# Swapping side chains on a minibinder against Csm2

The target was the CRISPR system Cms protein Csm2 from Cyanobacteriota.

Target sequence: MAESIKPKLPSQPPNTRQSNMSIVEDIVKTINDLKDGLKTYPIRELVKHAEQFGPYLKQQRLETNQVRKFLDAVNRLKADLGETGDFTKIETEVVLLKPKLAYAAARQRAAKPLGDVMSVAIDKVHSKEDFERLVQLLESIIAYHKAEGGK

Starting binder sequence: SNMTLQEQLEQAIAEHEEYRSAALAMMADILEKFLKKHADDGSLTVDDAIGALKELSKEFDEDLENDLKEIVRNN

Predicted structure:
Amino acid sequence: MAESIKPKLPSQPPNTRQSNMSIVEDIVKTINDLKDGLKTYPIRELVKHAEQFGPYLKQQRLETNQVRKFLDAVNRLKADLGETGDFTKIETEVVLLKPKLAYAAARQRAAKPLGDVMSVAIDKVHSKEDFERLVQLLESIIAYHKAEGGK
Amino acid sequence: SNMTLQEQLEQAIAEHEEYRSAALAMMADILEKFLKKHADDGSLTVDDAIGALKELSKEFDEDLENDLKEIVRNN
């Protein structure tokens, strides 16, 4: 049976023009092309990307303990923003997530793809709504990573 | 790798110092920019910036110690 479609096809379309473009490159390009902050990252596209990126990170052997301090810092900032409603009170700490990501990626090669994606996302965070989208992106990635059997 | 335990430890220390230096430099640059941007409103003080750098340095020291322990455990 020469079926042209298999059950549970990967979400990747047939190669159209960007053969071998990785999910990391797709997400980074999408984020870099956003003109008005991370809040303009369409949520359906974000979820579709996270559905691909989570399993990719599992394949790269990422374990969330390798980025635990980063995850904890994001969760603390989420709580702080929820309490005050004022992004200006967390703005500096949000930007300071970037050296934490760079350090985690340098120590643990498996964390580099996550670091690359989250670093460009942080560059697009200038408001409360942008930070909320950053959290949605990160939470979706981690959820799909865990759904694939990631720790 | 085919390195000895001592070579693995020395390499880990050297790599860690490079990563640590780069991350601290990046954080210092970001903090300097914010201190200048907010000089008039006082929302970020020099003491706050120094504290942030010290906390990050402490985290690096803890991470190095754990990495060295793991290398020893795996040999």

All structures and binding outcomes described here were predicted by computation, and none was measured.

## Design 1: Y19M

Tyr19, on the binder's first helix, lay against the target's Tyr103, Ala106 and Arg107. With methionine in its place, the design ranked about level with the start, which remained the running best. Met19 reached the same residues, suggesting that this patch did not require an aromatic ring.

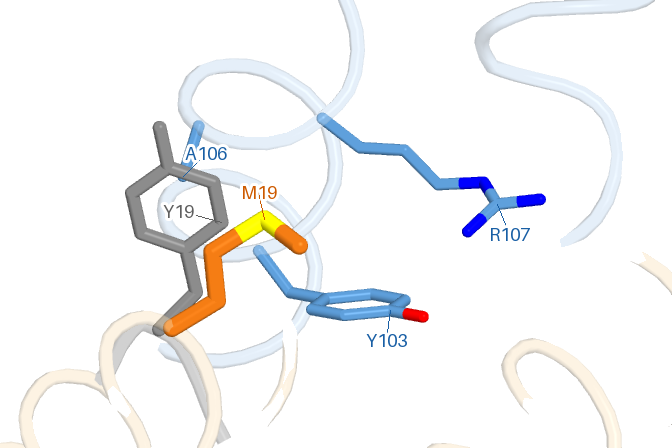
Y19M, with the old side chain in gray, the new one in orange, and target residues Tyr103, Ala106 and Arg107 in blue. Only one of the repeated predictions is pictured each time, with dashes for its possible hydrogen bonds; the discussion ignores those that don't recur across predictions.

## Design 2: E59I

On the binder's second helix, Glu59 formed a salt bridge with the target's Lys100. A swap to isoleucine was predicted to be harmless but was not kept. Ile59 rested against the target's Lys69, Lys100 and Tyr103. The binder's Glu55 gained salt bridges to the target's Arg76 and Lys100, while the binder's Asp63 lost its bridge to Lys69. These gains and losses may have cancelled.

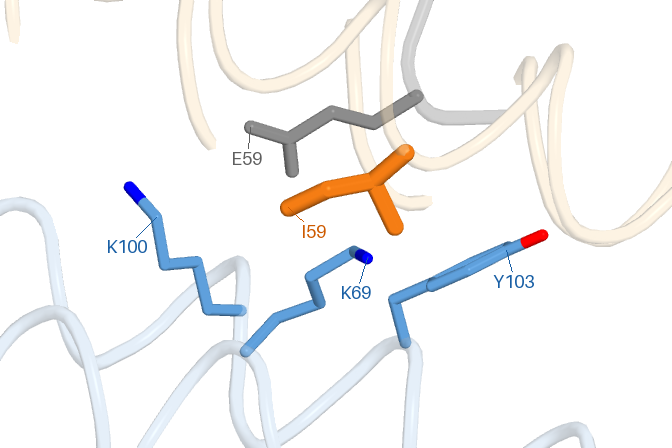
E59I beside the target's Lys69, Lys100 and Tyr103.

## Design 3: L44Q

Leu44, in the binder's loop, touched the target's Thr92 and was swapped for glutamine. The design ranked lower and was dropped. It could not be placed reliably on the target, so its contacts offered no explanation.

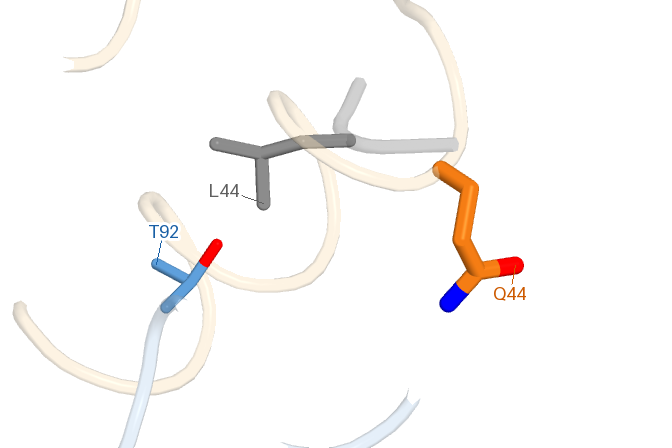
L44Q near the target's Thr92.

## Design 4: M26F

Phenylalanine replaced the binder's Met26, which lay across the target's Lys98, Pro99 and Ala102 from the first helix. This swap was predicted to be harmful and was discarded. No dependable bound arrangement emerged. A rigid ring may have fitted poorly where a flexible chain had sat, but that remained a guess.

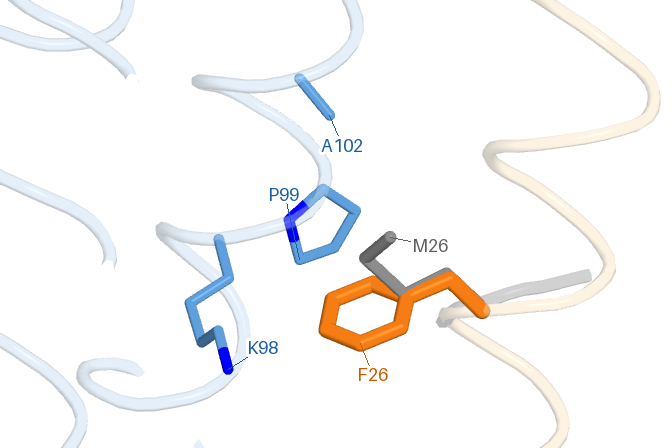
M26F laid onto the earlier design's pose, with the target's Lys98, Pro99 and Ala102.

## Design 5: A52Y

Ala52, on the binder's second helix, had no consistent contact with the target. With tyrosine there, the design ranked far higher and became the running best.

Tyr52 reached the target's Thr92, Glu93 and Leu96, and the binder's Glu59 gained a backbone hydrogen bond with the target's Lys69. The large ring probably filled space that alanine's methyl group could not span. Tyrosine plausibly suited this mixed surface because it can cover a leucine while tolerating polar neighbours.

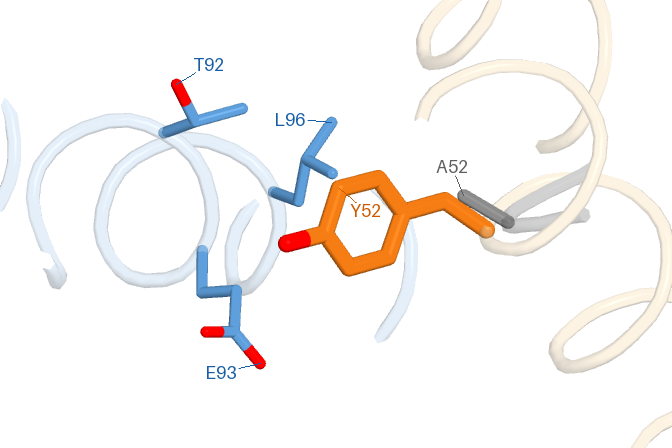
A52Y with the target's Thr92, Glu93 and Leu96.

## Design 6: Y19I

The binder's Tyr19, still against the target's Tyr103, Ala106 and Arg107, was now changed to isoleucine. The swap was predicted to be helpful and joined A52Y in the running best.

Ile19 kept the same partners. The binder's Asp63 gained a hydrogen bond to Tyr103, while its Met26 lost touch with the target's Lys98. A compact, branched side chain may have fitted better than tyrosine or methionine, although methionine had been tried before Tyr52 was present.

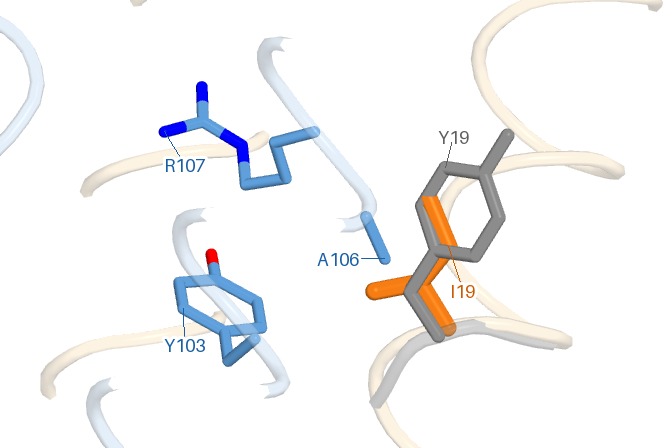
Y19I beside the target's Tyr103, Ala106 and Arg107.

## Design 7: F34Q

Phe34, late in the binder's first helix, leaned on the target's Glu91 and Val95. Glutamine at this position ranked higher and was carried forward.

Gln34 hydrogen-bonded to the target's Glu91 and Thr92 and nestled against the latter. The binder's His38 also gained a hydrogen bond to Glu91. This polar part of the site probably suited an amide, which can donate and accept hydrogen bonds, better than a nonpolar ring.

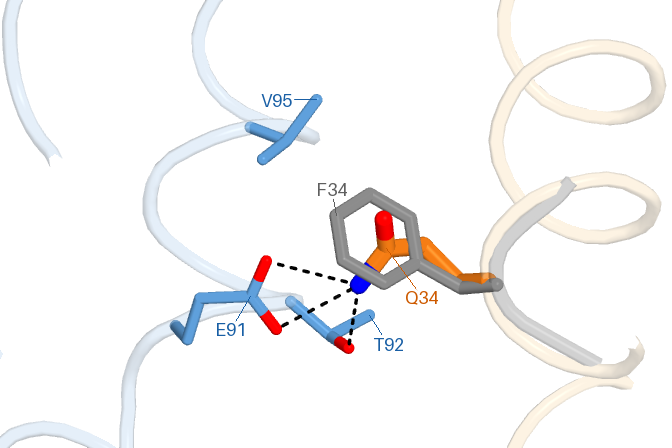
F34Q with the target's Glu91, Thr92 and Val95.

## Design 8: D63Y

The binder's Asp63, on the second helix, made a salt bridge with the target's Lys69, hydrogen-bonded to Tyr103, and pressed against Tyr103 and Arg107. Swapping it for tyrosine was predicted to be harmful, so aspartate stayed.

Tyr63 touched the same residues without the salt bridge or hydrogen bond, and the binder's Glu59 lost its backbone hydrogen bond with Lys69. Removing a negative charge between lysine and arginine probably cost more than was recovered by new contacts from the binder's Tyr52 and Phe60.

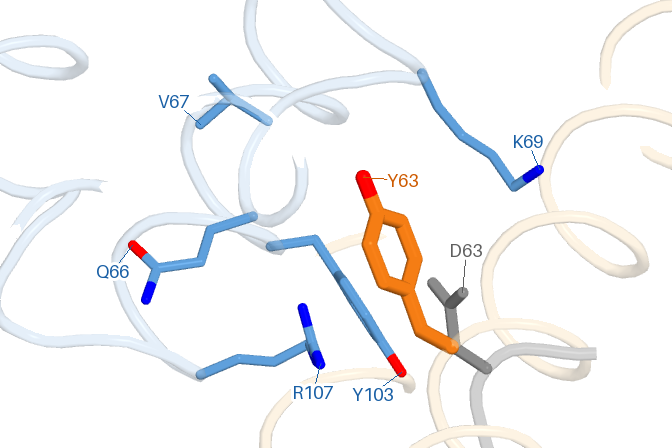
D63Y among target residues including Lys69, Tyr103 and Arg107.

## Design 9: M27A

Met27, on the binder's first helix, contacted the target's Leu96 and Pro99. Trimming it to alanine gave a design that ranked higher and took over as the running best.

Ala27 touched only Pro99. Elsewhere, the binder's Tyr52 regained contact with the target's Thr92, and its Phe60 gained a backbone hydrogen bond with the target's Tyr103. Hydrogen bonds from the binder's Gln34 to the target's Glu91, and from its Asp63 to Tyr103, disappeared. The smaller residue may have let the helices settle better, though these mixed changes gave no clear cause.

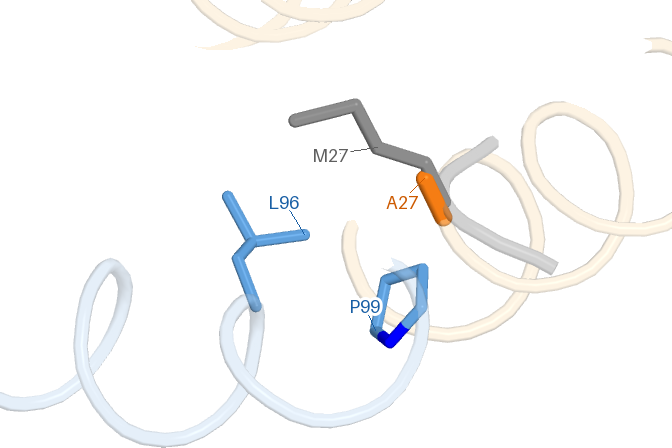
M27A near the target's Leu96 and Pro99.

## Design 10: K37R

Arginine replaced the binder's Lys37, a first-helix residue salt-bridged to the target's Glu91. The ranking hardly moved, and lysine was retained. Arg37 made the same bridge, so either positive side chain appeared to serve.

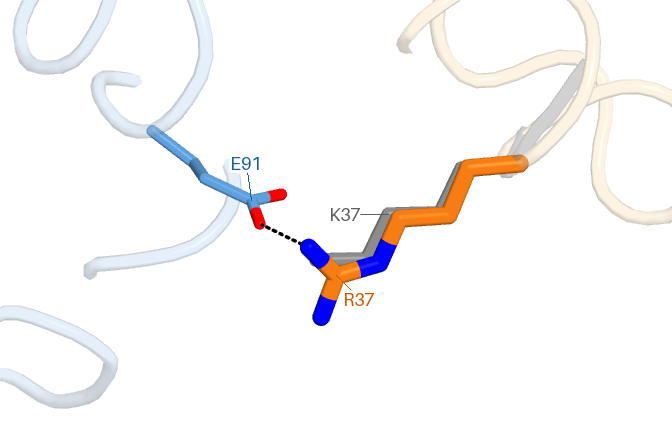
K37R beside the target's Glu91.

## Design 11: M26L

In the running best, Met26 spanned the target's Lys98, Pro99 and Ala102. A swap to leucine was predicted to be harmless, though it was not adopted. Leu26 touched only Pro99, so the other contacts seemed dispensable. Together with the phenylalanine result, this suggested a preference for an aliphatic chain over a bulky ring.

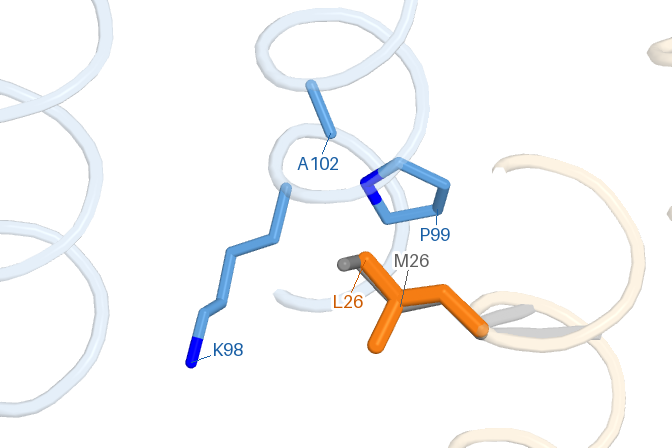
M26L with the target's Lys98, Pro99 and Ala102.

## Design 12: R20P

Arg20, within the binder's first helix, only grazed the target's Tyr103. With proline there, the design ranked far lower and was set aside.

Pro20 lay against Tyr103, and the binder's Asp63 regained its hydrogen bond to that residue. However, the binder's His16 lost both its hydrogen bond and its packing with Tyr103, and Phe60 lost its backbone hydrogen bond there. Proline lacks the amide hydrogen that a helix relies on, so it probably distorted the segment holding His16.

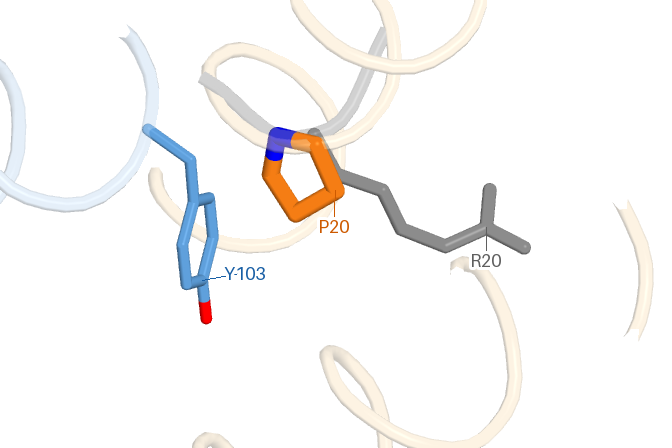
R20P next to the target's Tyr103.

## Design 13: I30L

The binder's Ile30, on the first helix, covered the target's Val95, Leu96 and Pro99. Leucine ranked about the same, leaving the running best unchanged. Leu30 kept Val95 and Pro99 but let go of Leu96. Similar hydrophobic bulk was apparently enough despite the different branching.

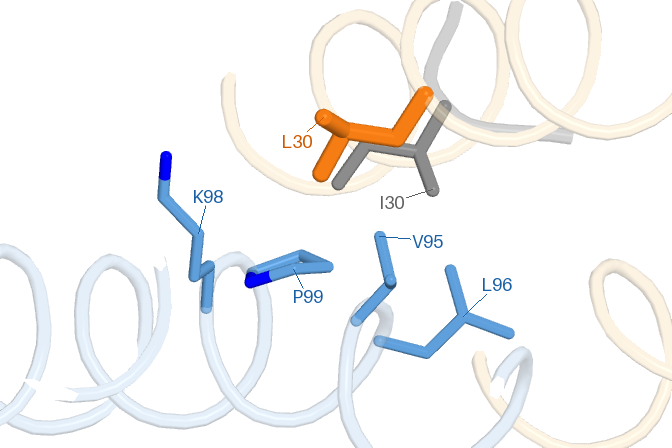
I30L with the target's Val95, Leu96, Lys98 and Pro99.

## Design 14: D67F

Asp67, on the binder's second helix, formed a salt bridge with the target's Arg107. Exchanging it for phenylalanine was predicted to be harmless, and the swap was not carried forward.

Phe67 and the binder's His16 both settled against Arg107. Meanwhile the target's Lys69 lost its salt bridges with the binder's Glu62 and Asp63 and its backbone hydrogen bond with Glu59. Packing around the arginine may have offset those losses.

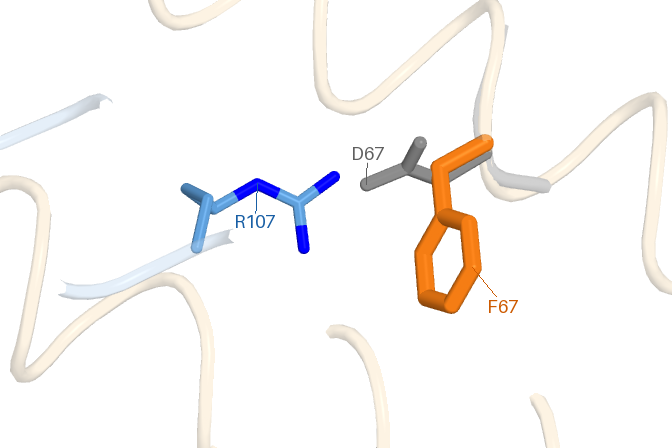
D67F beside the target's Arg107.

## Design 15: F60Q

Glutamine replaced the binder's Phe60, a second-helix residue that rested on the target's Tyr103 and shared a backbone hydrogen bond with it. The design ranked roughly level, so phenylalanine stayed. Gln60 preserved both interactions, suggesting that the ring was not essential. The binder's Leu56 lost contact with the target's Lys100, and its Glu59 lost the backbone hydrogen bond with the target's Lys69, at no evident cost.

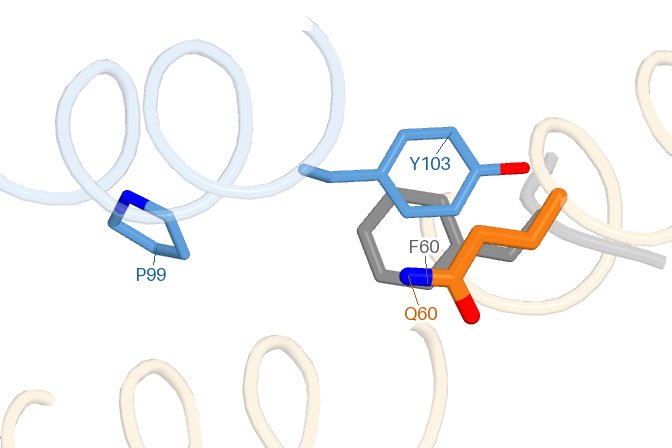
F60Q near the target's Pro99 and Tyr103.

## Design 16: L44E

The binder's loop residue Leu44, still touching the target's Thr92, was swapped for glutamate. This was predicted to make little difference, and leucine was kept. Glu44 hydrogen-bonded to Thr92, perhaps compensating for the lost packing. Polarity alone therefore seemed unlikely to explain why glutamine had ranked lower, though that swap was made in the starting binder.

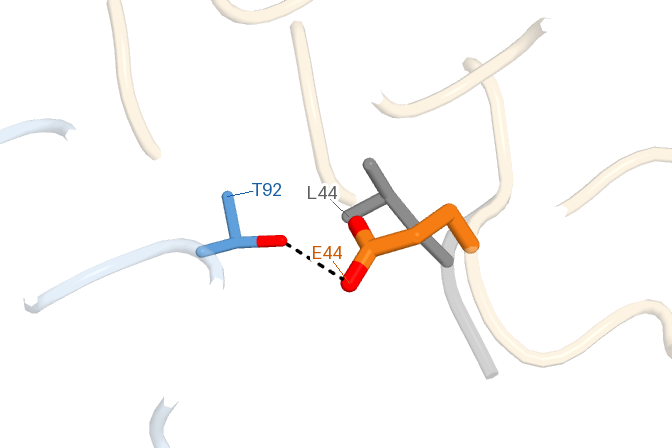
L44E beside the target's Thr92.

## The overall best and what the predictions favored

Design 9, carrying Y19I, M27A, F34Q and A52Y, was the overall best. It ranked far higher than the start, and its interface was predicted with confidence.

Final binder sequence: SNMTLQEQLEQAIAEHEEIRSAALAMAADILEKQLKKHADDGSLTVDDAIGYLKELSKEFDEDLENDLKEIVRNN

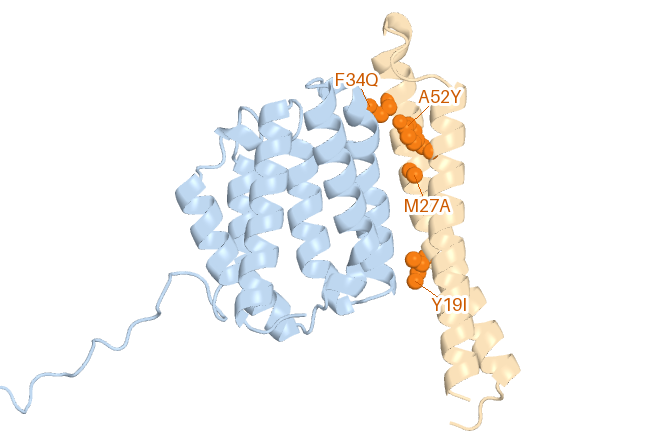
The final complex, with the target in pale blue, the binder in pale orange, and side chains that differ from the start as orange spheres.

Around the target's Leu96 and Pro99, the predictions favored matching the binder's bulk to the available space: tyrosine at 52, alanine at 27, and medium aliphatic chains at 26 and 30. Near the target's Glu91 and Thr92 they favored hydrogen-bonding glutamine at binder position 34, and accepted lysine or arginine at 37.

The target's Tyr103 was surrounded by the binder's His16, Ile19, Ala23, Phe60 and Asp63. Compact isoleucine was preferred at 19, as was aspartate at 63, between the target's Lys69 and Arg107. Binder positions 59, 60 and 67 each tolerated a change of chemistry.

The swaps predicted to be worth avoiding were phenylalanine at 26, glutamine at 44, tyrosine at 63 and, above all, proline at 20, where even a residue with little target contact seemed to matter for the shape of the helix.